The starting design is a helical minibinder of 91 residues, modelled against an allene oxide cyclase barrel-like domain-containing protein from Streptomyces cellostaticus. It lies across strands and neighboring loops of the target, making most of its contacts through its second and third helices. All structures here are predicted, and every verdict on binding is computed from them rather than measured.

Target sequence: MAGNTASAHAADHHGRHVHINANFAATVVVDPDSLTCGGFDVTAQGTATGSPIGAKGTWQDQETACTLPLPGHYDINGTAIIGARDGDQISLGYHLTAPLTDGTTVYPSGTFWIKGGTGEYAHASGGGTMNAVVNLLDTAHVSATLDGSIS

Starting binder: LKEIKFSEKEKEELYDVKPSFERMLMKVFVNVIENSEDKKILELAKKQLKTNIEITKENMKTAPEDVKKELEKIKKHYKFLLKAVEEKLSG

This is the structural model for those sequences.
Amino acid sequence: MAGNTASAHAADHHGRHVHINANFAATVVVDPDSLTCGGFDVTAQGTATGSPIGAKGTWQDQETACTLPLPGHYDINGTAIIGARDGDQISLGYHLTAPLTDGTTVYPSGTFWIKGGTGEYAHASGGGTMNAVVNLLDTAHVSATLDGSIS
Amino acid sequence: LKEIKFSEKEKEELYDVKPSFERMLMKVFVNVIENSEDKKILELAKKQLKTNIEITKENMKTAPEDVKKELEKIKKHYKFLLKAVEEKLSG
């Protein structure tokens, strides 16, 4: 019997770790508001797996990417819904930036924050870092990693 | 693979689009088509161009008229680039 019993009960009052890998297809949408900022909208859908959601989760997002006033950078603001294996959902926002440095691949990075969700996540809060890899020649296979905490 | 080079006039026309992201994509595709000798990369570019054409067509269905005109131009540019990458791959 490990001495973890007291530590495990204390840990139950702290945020749980978020370590989620998402893989999704992105669709570019152009509308008048995004043209104003020199940018575009994106919708995406795919899969997600990791803690706390388990295997075979889902990813949906919508975001706006702007290039003004910083040419050569994307300023990305979006929202996502992560479906856990049990059907409960996490709702989150994110803010990423990406300098365009290699011509065909961009590496957005920044933060996410939890807005709530459904079921066990109905009153969830927390956040952390978000990093993505986007090959502009293969936008059907975008990956992202979320690292942080949820309580 | 055939050699494909775009004229300066063709490049000017391809890059004359309002959204900066699509302008960047035109430059990315031009560079890949002109300079890559990697058949796998060219096949990815071909597939992505087909995808971008279909996405643009779908977006046009609900776009306001001024946006639709720009999307039509962007779609034509993707089709022009698709034809070029297909020619390069044809040998």

On helix 2 of the binder, F21 sits among target residues V28, F40, Y74 and L136, while the binder's M24, L25 and F29 together cover target Y74, L100, L136 and L137. Binder S20 hydrogen-bonds to the target's T67 and G38 backbone. From helix 3, Q48 hydrogen-bonds to the target loop at D138 and T139, and binder N59 to the backbone of target V28. The binder's V67 and L71, on helix 4, rest on the target stretch from V30 to L35.

Each step below changes the best design so far and is compared with it.

## Step 1: Q48V

Q48V, on binder helix 3, has a strongly negative predicted effect. The glutamine lies against target L137 and T139, hydrogen-bonding to the backbone of D138 and T139 and to the T139 side chain. Valine is shorter and has no polar group, and the variant cannot be placed on the target with confidence. Those bonds probably help anchor the binder. Q48 stays.

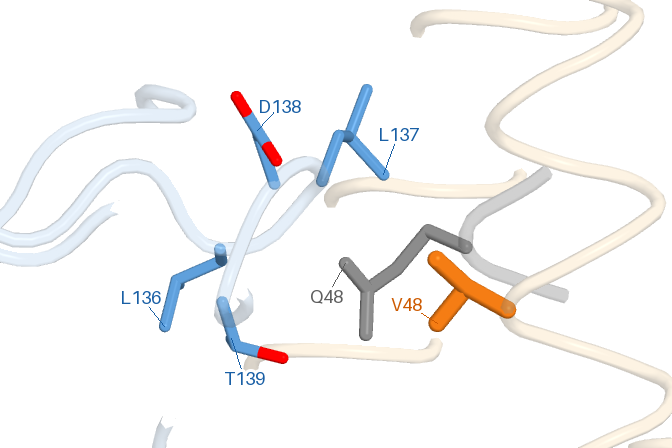
Q48V beside target L136, L137, D138 and T139, with the old side chain in gray, the new one in orange and target residues in blue. Dashes in these pictures mark polar contacts in a single prediction; a bond that most other predictions lack is treated as absent in the text.

## Step 2: L25F/V28I

The helix 2 pair L25F/V28I comes out behind in the prediction. Binder L25 rests on target L136, and binder V28 just grazes target G103, T104 and L137. Both replacements are hydrophobic but larger, so crowding is plausible. The variant has no reliable binding position to inspect, and neither substitution can be singled out. Both are dropped.

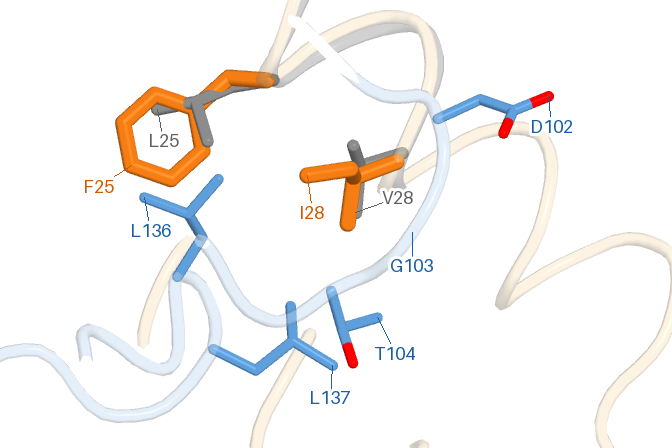
L25F/V28I near target D102, G103, T104, L136 and L137.

## Step 3: I55H/N59W

With I55H/N59W on helix 3, the modelled interaction gets weaker. Binder I55 normally leans on target T27, while binder N59 bonds to the backbone of target V28. Histidine makes the first site more polar, and tryptophan replaces a small amide with a bulky ring system. Either might disturb the fit along this strand, but the new placement is too uncertain to say. The starting design remains the best so far.

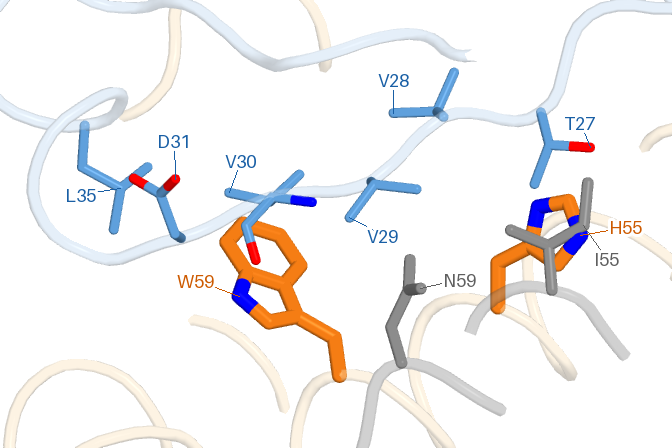
I55H/N59W alongside target T27 through D31 and L35.

## Step 4: F29E/L44F

F29E/L44F is predicted to be very harmful. On binder helix 2, F29 lies against target L137; on helix 3, L44 only brushes the target's L137 and D138. The variant finds no dependable position. A charge facing leucine could be costly, as could a larger ring next to the loop, and this step cannot separate the two. Neither is kept.

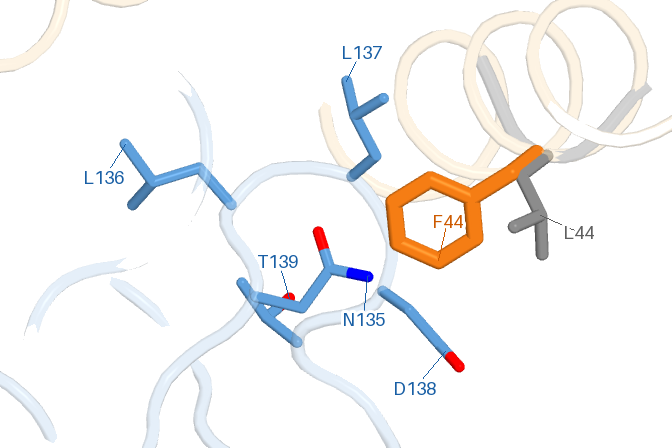
L44F near target N135 through T139, with the variant laid onto the earlier design's pose.

## Step 5: N59Q

N59Q, on helix 3, has a strongly positive predicted effect. Asparagine bonds to the backbone of target V28. Glutamine carries the same amide one carbon farther out, bonds to the backbone of target V30 instead, and settles against target V29 and V30.

The surrounding contacts shift too. Binder E22 now meets target V30, while binder P19 loses target L35, binder P64 loses target P32, and binder S20 gives up its bond to the target's G38 backbone. The extra reach seems to let the amide find a backbone partner while the rest of the side chain covers the valines. N59Q is carried forward.

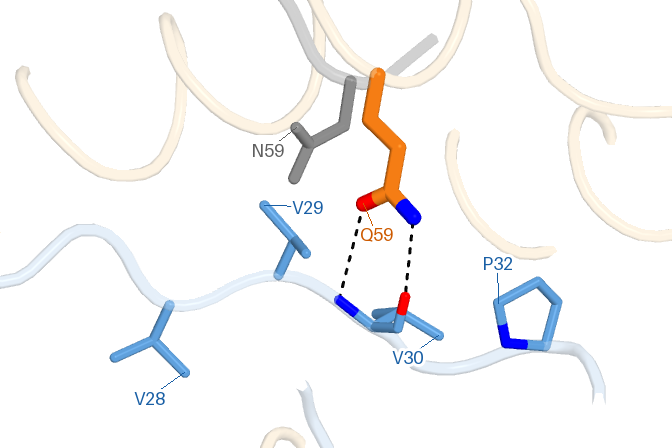
N59Q with target V28, V29, V30 and P32.

## Step 6: V28F/I55V

The modelled interaction gets much weaker with V28F/I55V. In the best design so far, binder V28 on helix 2 contacts target T104, and binder I55 on helix 3 contacts target T27. Phenylalanine may be too large beside the loop, or valine too short to cover the threonine. With no trustworthy placement for the variant, both explanations stay open. The pair is discarded.

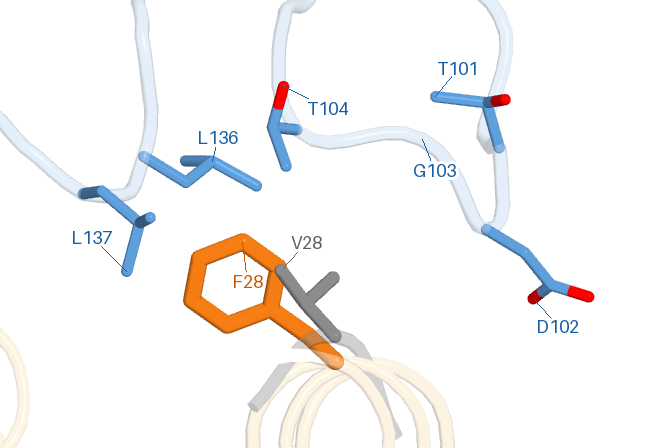
Binder V28F beside target T101 through T104, L136 and L137.

## Step 7: V32S

V32S, farther along helix 2, is predicted to be harmless, with no real gain either. Valine sits against target L137, whereas serine only skims target T104 and L137. Elsewhere, binder M24 picks up a contact with target L136. The valine's contribution may be minor, or offset by that shift. The design keeps V32.

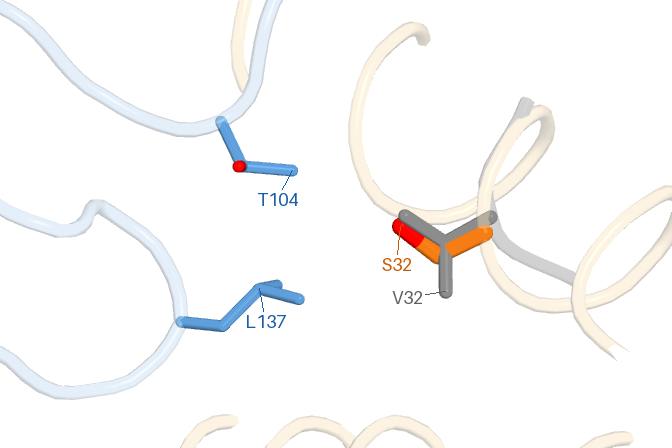
V32S near target T104 and L137.

## Step 8: N31D/L71M

For N31D/L71M, the predicted effect is negative. Binder N31, on helix 2, lightly touches target D102, and aspartate makes no consistent contact at all. On helix 4, methionine meets target V30 just as leucine does. Binder E22 loses target V30, and binder M24 trades target L100 for L136, while binder S20 and Q59 gain backbone bonds to target G38 and V28, respectively.

Repulsion between the aspartates is one possible cause, and methionine's greater flexibility is another. Added hydrogen bonds evidently do not guarantee a better prediction. Neither substitution goes forward.

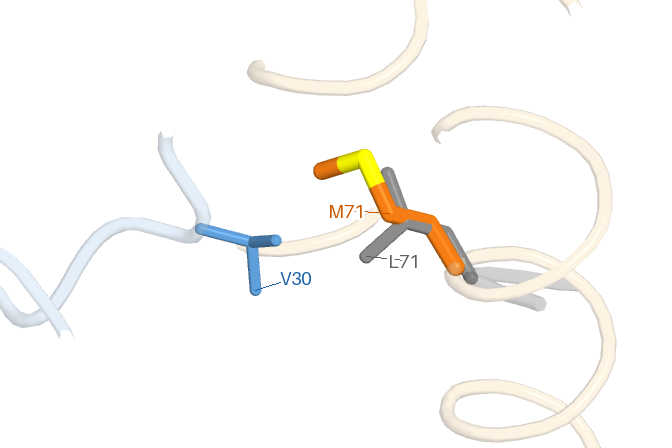
L71M next to target V30.

## Step 9: Q59V

Q59V comes out far behind in the prediction. From helix 3, valine still touches target V29, but it loses both the contact with target V30 and the bond to its backbone. The starting design's contacts from binder P19, S20 and P64 to target L35, G38 and P32 return without making up the difference. Hydrophobic contact alone appears insufficient here, and Q59 stays.

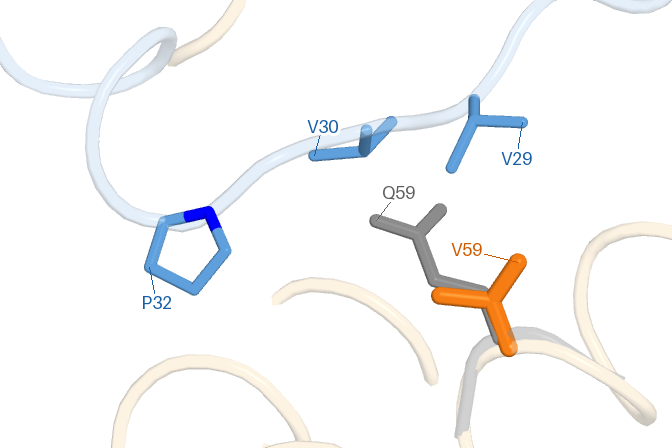
Q59V with target V29, V30 and P32.

## Step 10: Q59K

Q59K makes the modelled interaction much weaker. Glutamine's hold on target V29 and V30 gives way to a complex too uncertain to read. Lysine is long and can donate hydrogen bonds, but its charged tip is probably a poor substitute for a neutral amide among valines. The substitution is dropped.

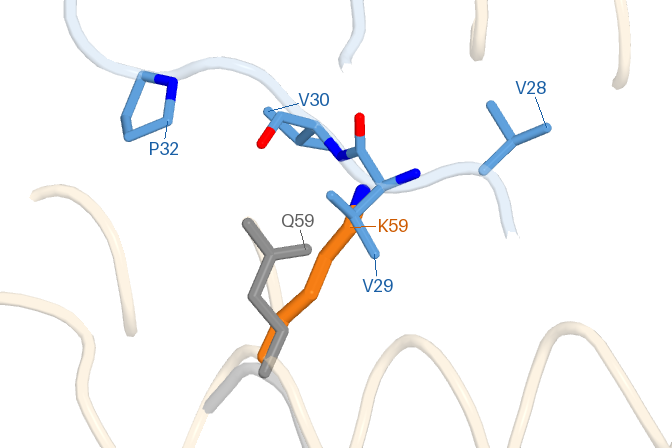
Q59K near target V28, V29, V30 and P32, with the variant superimposed on the earlier design's pose.

## Step 11: Q59L/L71K

The predicted effect of Q59L/L71K is strongly negative. Both original binder residues contact target V30, from helices 3 and 4, and the variant cannot be reliably positioned. Leucine's side chain cannot make glutamine's hydrogen bond, and lysine brings a charge to a hydrophobic contact. The first explanation agrees with Q59V, though either substitution could contribute. Both are set aside.

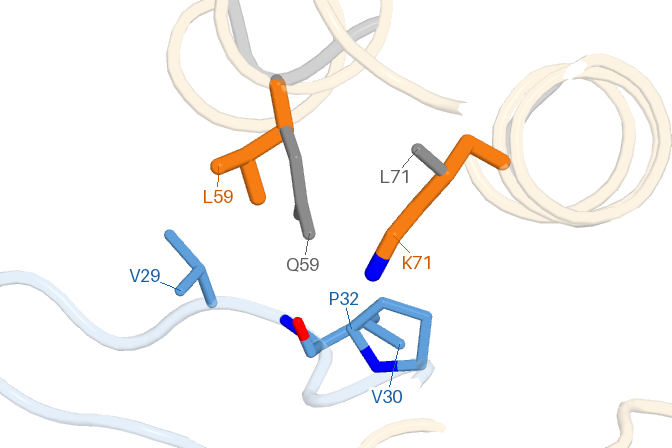
Q59L/L71K near target V29, V30 and P32, with the variant laid onto the earlier design's pose.

## Step 12: F29Q

On helix 2, F29Q is predicted to be very harmful. The phenylalanine ring lies against target L137, which glutamine hardly reaches. Binder F21, E22 and M24 also lose their respective contacts with target Y74, V30 and L100, while binder P19, S20 and M24 gain ones with target L35, G38 and L136.

This single substitution suggests that target L137 needs a substantial hydrophobic partner, which also fits the earlier pair containing F29E. F29 is retained.

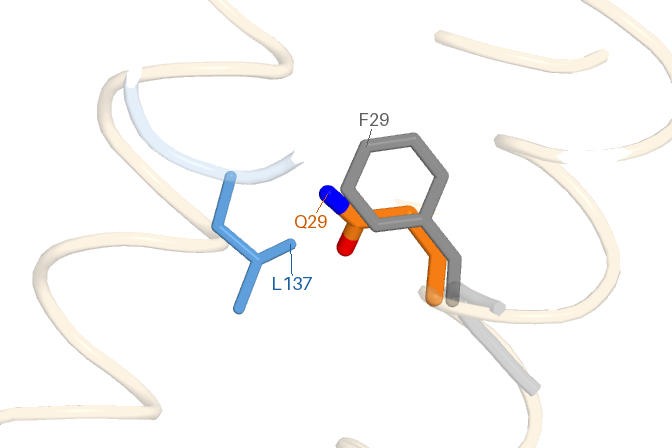
F29Q beside target L137.

## Step 13: M24E

M24E, also on helix 2, comes out about level in the prediction. Glutamate contacts target L100 as methionine does, perhaps using its carbon stem while the charge stays exposed to water. Binder P19 regains target L35, and binder S20 adds contact with target T67 and a bond to the G38 backbone. With no clear gain, M24 remains.

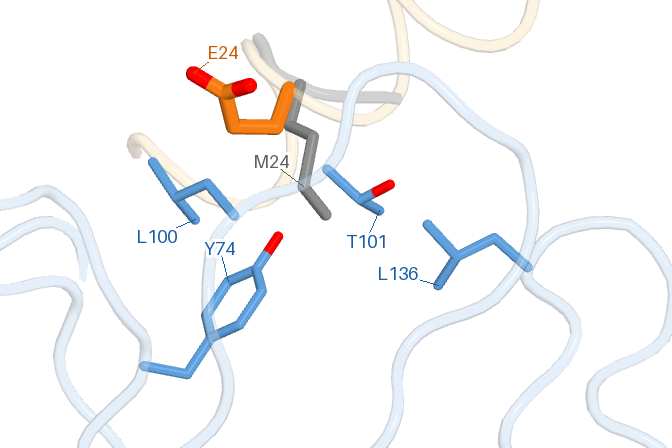
M24E among target Y74, L100, T101 and L136.

## Step 14: P19Y/I41T

With P19Y/I41T, the modelled interaction gets stronger. In the binder loop before helix 2, tyrosine rests on target V30, as proline does in the best design so far. On helix 3, threonine has the same faint contact with target L137 as isoleucine. Binder M24 shifts from target L100 to L136.

These contacts do not readily explain the gain. Tyrosine offers more surface and a freer backbone than proline, but neither substitution is tested alone. Both are carried forward alongside N59Q.

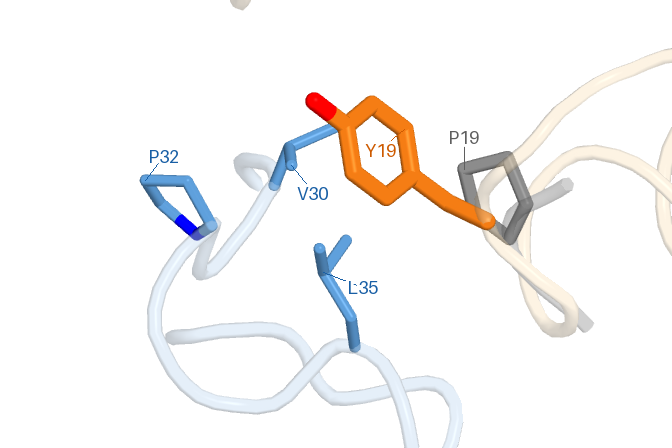
P19Y near target V30, P32 and L35.

## Step 15: V28Q

V28Q on binder helix 2 falls far behind in the prediction. Valine only brushes target G103, T104, L136 and L137. Glutamine presses against target T104 and hydrogen-bonds to the backbone of D102 and G103, so the contacts alone do not account for the loss. Isoleucine and phenylalanine here also belong to losing variants, albeit paired ones, which hints that a small side chain suits this spot. The binder keeps V28.

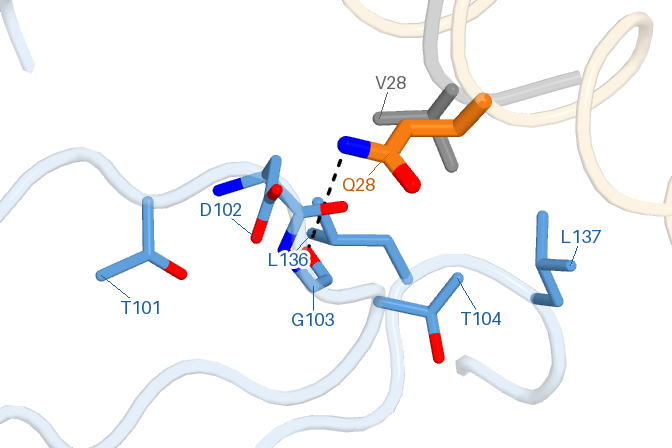
Binder V28Q beside target T101 through T104, L136 and L137.

## Step 16: S20T

S20T, at the start of helix 2, leaves the modelled interaction essentially unchanged. Serine hydrogen-bonds to target T67, while threonine, with its extra methyl group, nestles against that residue instead. The two kinds of contact seem roughly interchangeable here, and S20 stays.

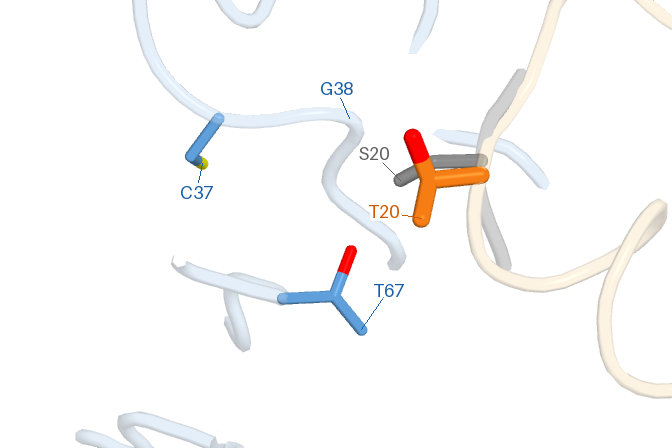
S20T with target C37, G38 and T67.

## The final design

The overall best design carries P19Y/I41T/N59Q. It comes out far ahead of the start in the prediction, and its interface is modelled with confidence.

Final binder: LKEIKFSEKEKEELYDVKYSFERMLMKVFVNVIENSEDKKTLELAKKQLKTNIEITKEQMKTAPEDVKKELEKIKKHYKFLLKAVEEKLSG

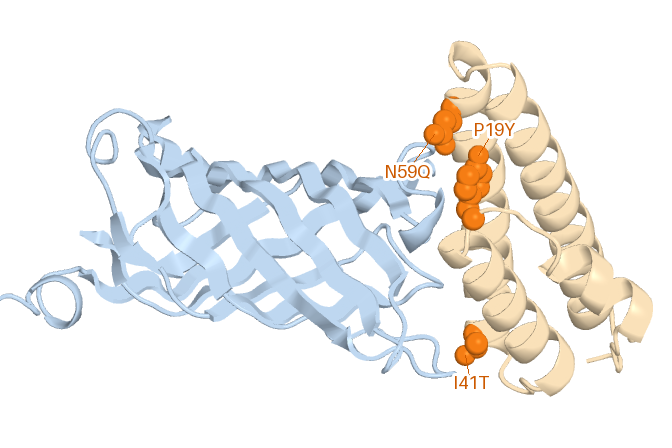
The whole final complex, with the target in pale blue, the binder in pale orange and the side chains that differ from the start as orange spheres.

## What this target wants

The predictions favor a binder with glutamines that reach the target's backbone: Q48 at the target's D138 and T139 loop, and Q59 at target V30. Valine fares much worse at either binder position, as do asparagine and lysine at 59, suggesting that both reach and a neutral amide matter.

They also favor hydrophobic cover for target L136 and L137, supplied by binder M24, L25, F29 and V32, with the clearest evidence for the large ring of F29. Binder F21 sits among target V28, F40 and Y74, though it is never varied. Binder Y19, E22 and L71 surround target V30, and the tyrosine is supported only in combination with T41.

There is some freedom at binder positions 20, 24 and 32, where threonine, glutamate and serine, respectively, are predicted to be harmless. The predictions argue against removing either anchoring amide, making binder position 29 polar, or enlarging binder V28, even when the larger side chain adds hydrogen bonds.